Nanobody substitutions at the surface of a Dyella Crp/Fnr family regulator

The site on this Crp/Fnr family transcriptional regulator from Dyella posed a problem of mixed chemistry. Methionine, leucine and alanine lay among histidines and charged residues, so a binder had to cover nonpolar surface without stranding polar groups away from water. None of the structures or effects below was tested in the laboratory; all were computed.

Target sequence: MEPTSSMLGEIRATRELQIRTVIEQAPWFEGGRPETLAALLDHATARQLRRGDSLSRSGERIQQLTLIIDGVLEVSFTARSGRRHITGYAVQGELFNLVPFMDGQGAGRDTVALTDTLILQLSRPLVTTLMAEDPALSAGITLLLCQRSRHTYDALTDTALLSLRQRLVRMLLHLGSQVGRPRADGIHLLPKMSQTQLAEYVGGSRTKINQELKQLEQEEIIKVAYSKIVIRDEARLMAIAIDR

Starting binder, a 125-residue nanobody: QVQLVESGGGSVQAGGSLRLSCAASGNTSGIVLIGWFRQGPGKEREGVASINLKFGRTYYTDSVKGRFTISQDNAKNTIYLQMNSLKPEDTAMYFCAGMGRPHSGGGFGYIQFYWGRGTQVTVSS

This is the structural model for those sequences.
Amino acid sequence: MEPTSSMLGEIRATRELQIRTVIEQAPWFEGGRPETLAALLDHATARQLRRGDSLSRSGERIQQLTLIIDGVLEVSFTARSGRRHITGYAVQGELFNLVPFMDGQGAGRDTVALTDTLILQLSRPLVTTLMAEDPALSAGITLLLCQRSRHTYDALTDTALLSLRQRLVRMLLHLGSQVGRPRADGIHLLPKMSQTQLAEYVGGSRTKINQELKQLEQEEIIKVAYSKIVIRDEARLMAIAIDR
Amino acid sequence: QVQLVESGGGSVQAGGSLRLSCAASGNTSGIVLIGWFRQGPGKEREGVASINLKFGRTYYTDSVKGRFTISQDNAKNTIYLQMNSLKPEDTAMYFCAGMGRPHSGGGFGYIQFYWGRGTQVTVSS
Repeated sequence: MEPTSSMLGEIRATRELQIRTVIEQAPWFEGGRPETLAALLDHATARQLRRGDSLSRSGERIQQLTLIIDGVLEVSFTARSGRRHITGYAVQGELFNLVPFMDGQGAGRDTVALTDTLILQLSRPLVTTLMAEDPALSAGITLLLCQRSRHTYDALTDTALLSLRQRLVRMLLHLGSQVGRPRADGIHLLPKMSQTQLAEYVGGSRTKINQELKQLEQEEIIKVAYSKIVIRDEARLMAIAIDR
Repeated sequence: QVQLVESGGGSVQAGGSLRLSCAASGNTSGIVLIGWFRQGPGKEREGVASINLKFGRTYYTDSVKGRFTISQDNAKNTIYLQMNSLKPEDTAMYFCAGMGRPHSGGGFGYIQFYWGRGTQVTVSS
């Protein structure tokens, strides 16, 4: 049954409310003017990505800043050897491709939709104009860049200092927070994660990652079935993540 | 910057009750998980209970299940640990710890952890 004209109007209004809510709650928009919000709603382009659709590829010139309204993007780097490394995920409320958008130097990584994903695409003239007119927006984006810089530096330091077990556990906590679904038996991680993908994410060998996963499962901290991971005991994961 | 402050510790007879509080201040909207940890004399620090602030799911170590309850008061940005039927082996310094929202940072995940200073709980026979 095809939707009526009134039903199409209600769907558009619901999407607009969803987008408005995401922007209003985003930390980078804190203190932003109502006129800035209105301009984003009026001039940005909504785009629906299906699971598996590519958003951007390494080397691609980024013409538009992406805001994730709903869904999950998977971000990866592929070496010339063909080895793939998942660097992380981008979720609701996040500005994505901010760095290559701002500096014009091309995307550094490949990005695909892990789930069906609704994004808002912001043109360079729109973003540039709003940042010039709204000091709170400029400050919010600057602070976001500062926070990202500090987190990247700390992540490099952690790779040098943390054990494989700690890195794996921190990755599990990260995924549970961002893409976890609570169920009666624990927090179910949305993405299926092969041993190869986990090794690529954590930066270790497949054999050692499998050994650590089996140990965590034997301790009943997690459950693993068919590459699906369930976090059974967040408190023990947290204790391992920060143990000295 | 997030700051966690514990209170409510003290001395109690076995079988008694105490309620610990963890007051969070600063940019607390970025905290996704809060846990209670304890360290007894000559022992390693261990997790006691935690709560996922987004989903409300709670977890307890086996030795405290049925006796301890973790809860949150969103209006006061405070997490409580209600400790009933206390035993001498519950004697420890109790710490509140928080896990910050992982920042994706253009695809480089990082997790900030926060610790309180601790509050002493002593359970006498």

Numbering is sequential along each chain, rather than by an antibody scheme. All substitutions were in the binder, and target residues are identified as such.

1. M99A/G106P/G107R, in CDR3, lowered predicted binding relative to the starting design. The nanobody adopted a different pose. M99 had packed against target L173, and both glycines had made backbone hydrogen bonds, G106 to target R109 and G107 to target T87 and G88. Now A99 met target L17 and T21, P106 met target P182, and R107 formed a salt bridge with target E234. Replacing flexible glycines may have disfavored the original loop shape. The starting design was retained.

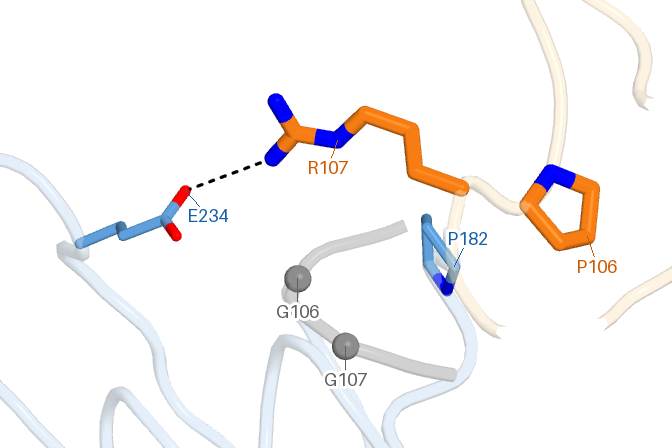
G107R and G106P near target P182 and E234, with the old binder overlaid on the new pose, old side chains gray, new ones orange and target residues blue. In every panel, a dashed line is a polar contact in that particular model; some don't hold up in repeat predictions, and the text doesn't count them.

2. Where G105S/G106S/G109F was introduced in CDR3, predicted affinity climbed. G109 had only grazed target A155 and H174, whereas F109 packed against target T87, G88, M171, H174 and Y201. S105 remained marginal to the interface, and S106 lost the backbone hydrogen bond to target R109. Burial of the new ring in a partly nonpolar niche was the likeliest benefit, although it was not tested alone. This mutant became the best design so far.

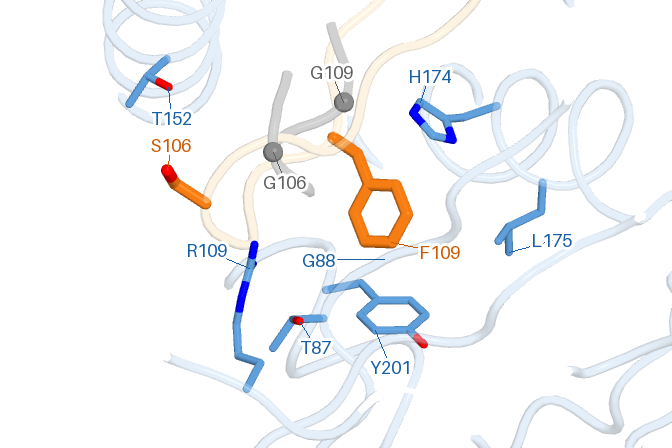
G109F and G106S with target T87, G88, R109, T152, H174, L175 and Y201.

3. The CDR3 mutant A97M/P102H/S105D was predicted to bind far less favorably than the best design so far. M97 packed against target M238, which alanine had barely reached. H102 traded the proline's packing on target H174 and S177 for contact with target H151 and a backbone hydrogen bond to target H174. D105 turned a faint contact with target R148 into a salt bridge and hydrogen-bonded to the backbone of target L98. The cost of partly burying a charge, or of losing proline's rigidity, may have outweighed these gains. The mutant was discarded.

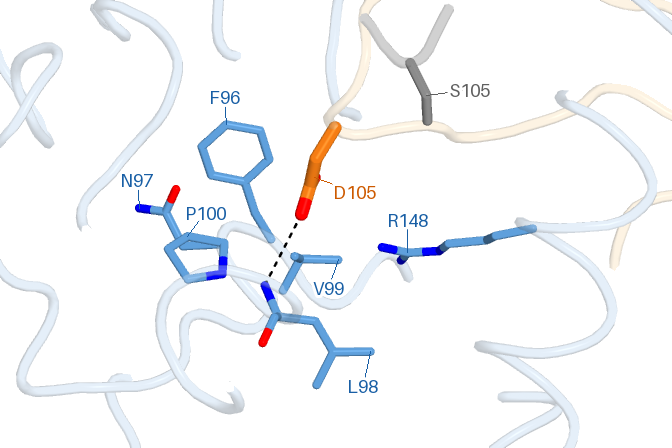
S105D near target F96, L98 and R148, with the old binder overlaid on the new pose.

4. S50V/F108G moved predicted binding upward. In CDR2, V50 kept the serine's contact with target A235, offering a better nonpolar match to its methyl group. In CDR3, G108 gave up the ring's packing on target T152, A155 and L156 and only brushed target T87. Meanwhile, binder F109 gained target L175 and binder Y59 hydrogen-bonded to target E234. The glycine may have let the neighboring ring settle further. Both substitutions were carried forward.

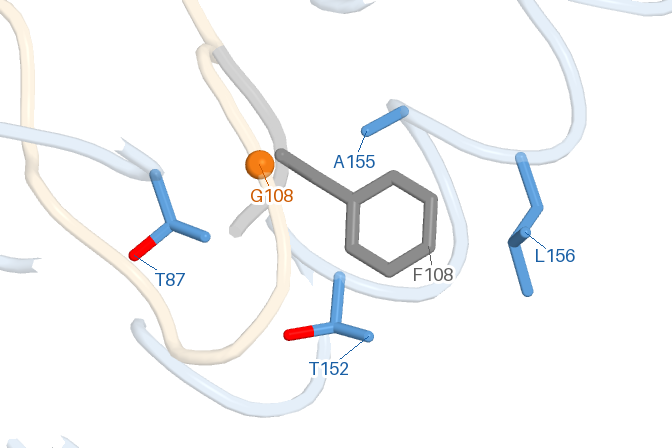
F108G with target T87, T152, A155 and L156.

5. With F55L/M99Q/F113A, predicted affinity fell sharply. L55 in CDR2 kept target P182 but lost target I187. In CDR3, Q99 still met target L173, though now with a polar amide beside a hydrocarbon side chain. A113 retained target I242 but lost the ring's contacts with target R170 and A241. Binder N52 also lost its hydrogen bond to target E234. Poorer nonpolar coverage was a plausible cause, but no single substitution could be blamed, and none was kept.

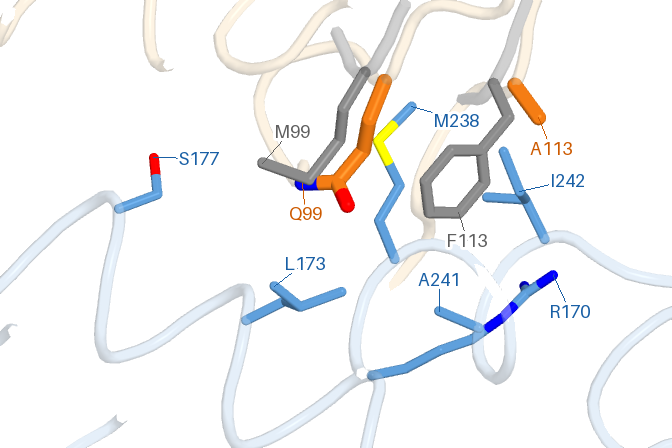
F113A and M99Q with target R170, L173, S177, M238, A241 and I242.

6. The L33Y/Y110G mutant was computed to bind much less favorably than the best design so far. Y33 in CDR1 preserved the leucine's contacts with target E234 and M238 and added target L173. In CDR3, Y110 had lain against target H151, D154 and A155, hydrogen-bonding to target D154 and, through its backbone, to target H174. Glycine left only faint contacts. Uncovering this helical surface probably mattered, although the bulkier Y33 may also have contributed. The mutant was not retained.

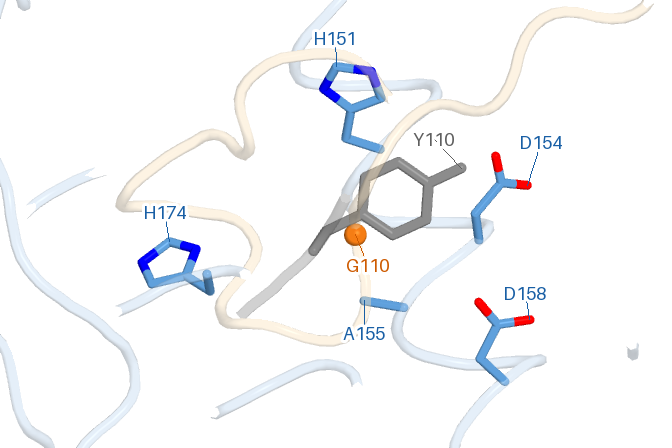
Y110G with target H151, D154, A155, D158 and H174.

7. For R57Y/A97V/F113L, the direction of predicted binding was downward. Y57 in CDR2 kept the arginine's hydrogen bond to the backbone of target R183 and added packing on target P182 and I187. In CDR3, V97 firmed up weak contacts with target M238 and I242, while L113 kept target I242 but lost target R170 and A241. Binder Y59 also lost its hydrogen bond to target E234. These mixed changes pointed to no clear cause, and the best design so far stood.

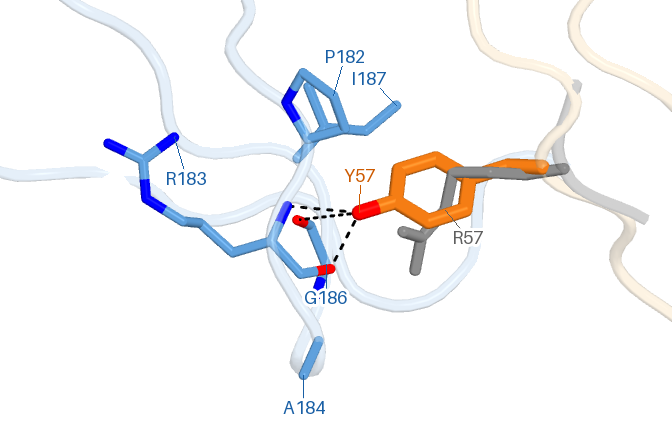
R57Y with target P182, R183, A184, G186 and I187.

8. Where I31L/R101V/F113V was made, predicted affinity rose. Position 31 in CDR1 had no steady target contact before or after. In CDR3, V101 packed against target H174 and S177, whereas arginine had found no lasting partner; a compact, uncharged side chain may have been easier to bury there. V113 kept only target I242, as alanine and leucine had, so the lost aromatic contacts were unlikely to explain mutants 5 and 7 on their own. All three substitutions entered the best design so far.

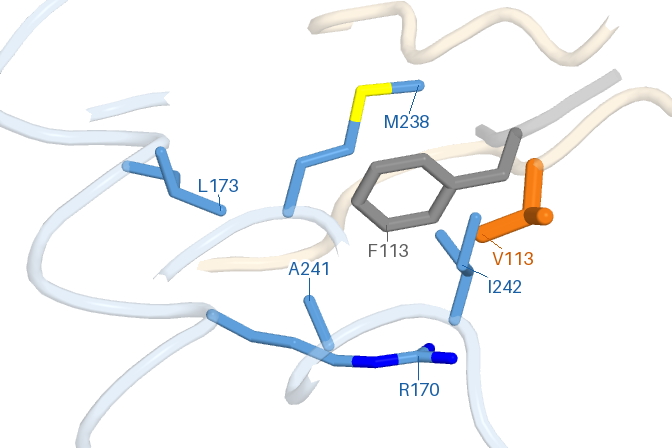
F113V with target R170, L173, M238, A241 and I242.

9. The CDR3 mutant Y110N/I111W was predicted to bind less favorably than the best design so far. W111 kept the isoleucine's packing on target R170 and H174, added target L173 and hydrogen-bonded to the backbone of target R170. N110 retained only target H151, losing the tyrosine's packing on target D154, A155 and D158 and both its hydrogen bonds. As in mutant 6, a short residue at 110 appeared unable to span this helix. Neither substitution was kept.

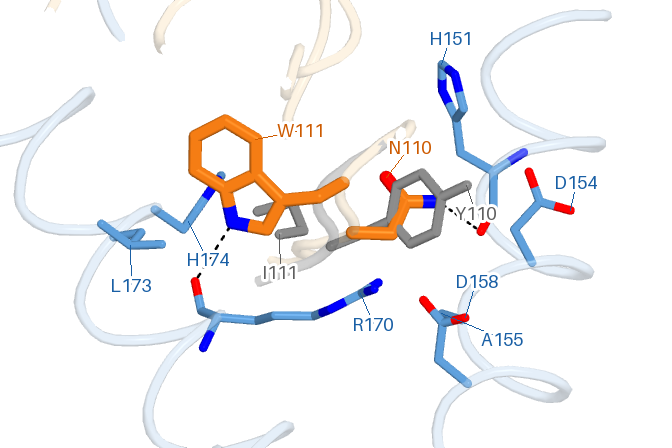
Y110N and I111W with target H151, D154, A155, D158, R170, L173 and H174.

10. V50S/H103Y shifted predicted binding downward. V50 in CDR2 had packed against target A235 and M238, whereas serine scarcely reached the former. Y103 in CDR3 replaced the histidine's faint contacts with packing on target P27, W28, G93 and E94 and a hydrogen bond to the backbone of target G93. Binder Y59 lost its hydrogen bond to target E234. Together with mutant 4, this suggested a preference for valine at 50, though neither comparison isolated it. The mutant was set aside.

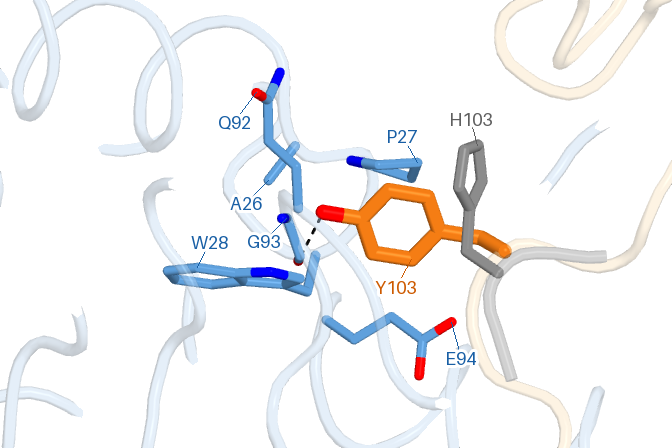
H103Y with target P27, W28, G93 and E94.

11. With S29Y/V32I/I34M in CDR1, predicted affinity was essentially preserved. Y29 packed against target Q25 and P27, where serine had only grazed the proline. I32 met target S177 as valine had, and position 34 still lacked a steady contact. The added packing was probably too peripheral to matter, and the best design so far was unchanged.

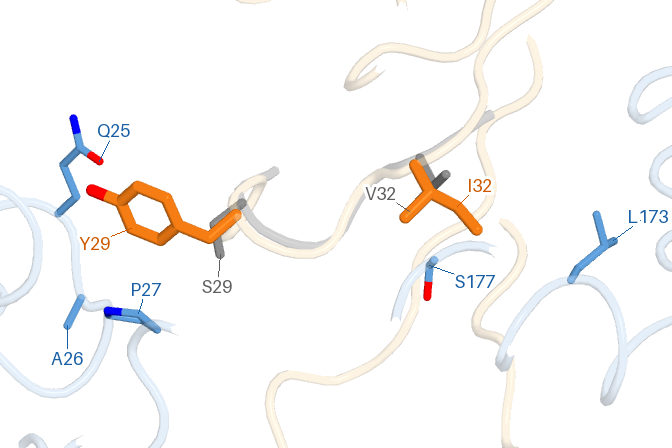
S29Y and V32I with target Q25, A26, P27, L173 and S177.

12. The R57M/G107L mutant was computed to bind about as favorably as the best design so far. In CDR2, M57 exchanged a hydrogen bond to the backbone of target R183 and contact with target G186 for packing on target I187. In CDR3, L107 packed against target H151 and T152, where glycine had made little contact. Nonpolar gains may have offset the polar loss. The substitutions were not adopted.

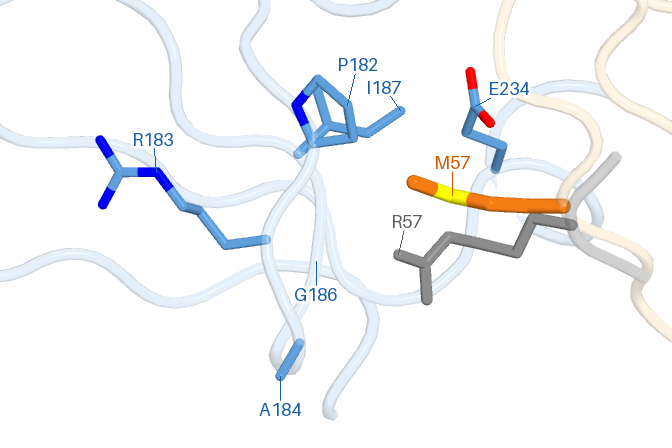
R57M with target P182, R183, G186, I187 and E234.

13. Y110R/Q112D, in CDR3, left predicted binding about level. R110 kept the tyrosine's packing on target D154 and A155 and its backbone hydrogen bond to target H174, and formed a salt bridge with target D158. D112 lost the glutamine's hydrogen bond to target H151 and brought a like charge near target D154. Arginine's length and charge apparently suited this acidic helix, although any benefit may have been masked by repulsion at 112. The best design so far stood.

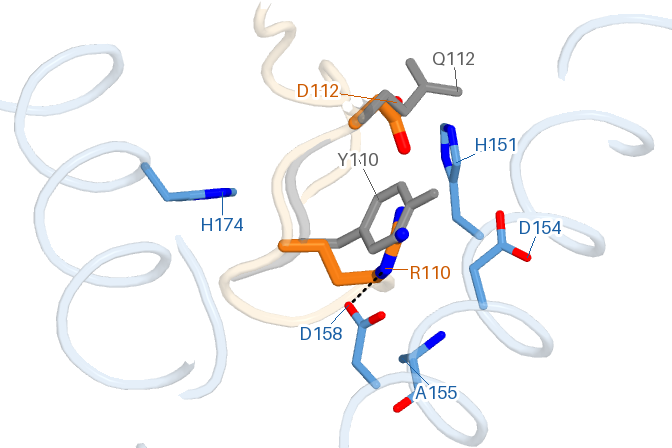
Y110R and Q112D with target H151, D154, A155, D158 and H174.

14. Where F109Y/I111L was made in CDR3, predicted affinity slipped. L111 contacted target R170 and H174 as isoleucine had. Y109 kept target M171, H174 and Y201 but lost target T87, G88 and L175, and binder S105 lost a hydrogen bond to target E94. The added hydroxyl may have fitted the niche poorly and displaced the loop, although an effect of leucine's different branching was not excluded. The mutant was discarded.

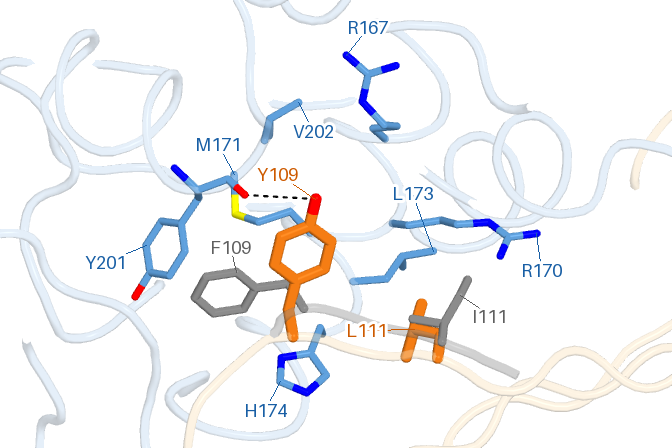
F109Y and I111L with target R170, M171, H174 and Y201.

The best design overall was mutant 8, carrying I31L/S50V/R101V/G105S/G106S/F108G/G109F/F113V. It was predicted to bind far more favorably than the starting design, with a confidently modelled interface.

Final sequence: QVQLVESGGGSVQAGGSLRLSCAASGNTSGLVLIGWFRQGPGKEREGVAVINLKFGRTYYTDSVKGRFTISQDNAKNTIYLQMNSLKPEDTAMYFCAGMGVPHSSSGGFYIQVYWGRGTQVTVSS

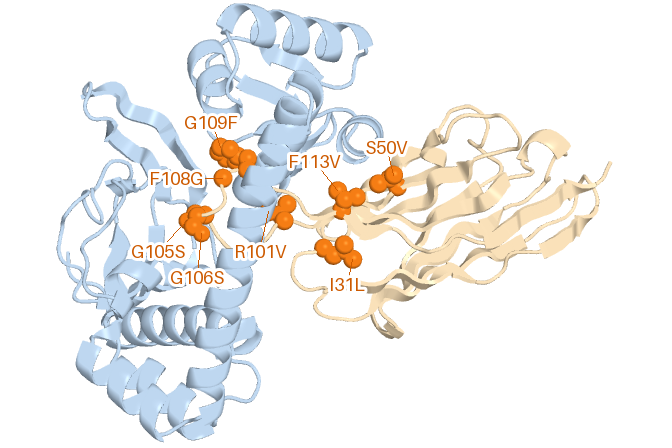
The final complex, with the target pale blue, the binder pale orange and side chains that differ from the start shown as orange spheres.

Because substitutions were always grouped, preferences at single positions remained inferences. The predictions favored phenylalanine at binder position 109, among target T87, G88, M171, H174, L175 and Y201, and a long, hydrogen-bonding residue at 110, tyrosine or possibly arginine, along target D154 to D158. They also favored compact valines at 50, against target A235 and M238, and at 101, against target H174 and S177. Binder L33, F37, F55, M99 and I111 supplied further nonpolar packing, while binder N52 and Y59 hydrogen-bonded to target E234. Rings at 108 and 113 appeared dispensable.

The predictions argued against shortening position 110, placing polar groups at 50, 99 or the tip of the ring at 109, and introducing proline and arginine together at 106 and 107. They favored matching each side chain to its patch of the target over simply adding bulk or salt bridges.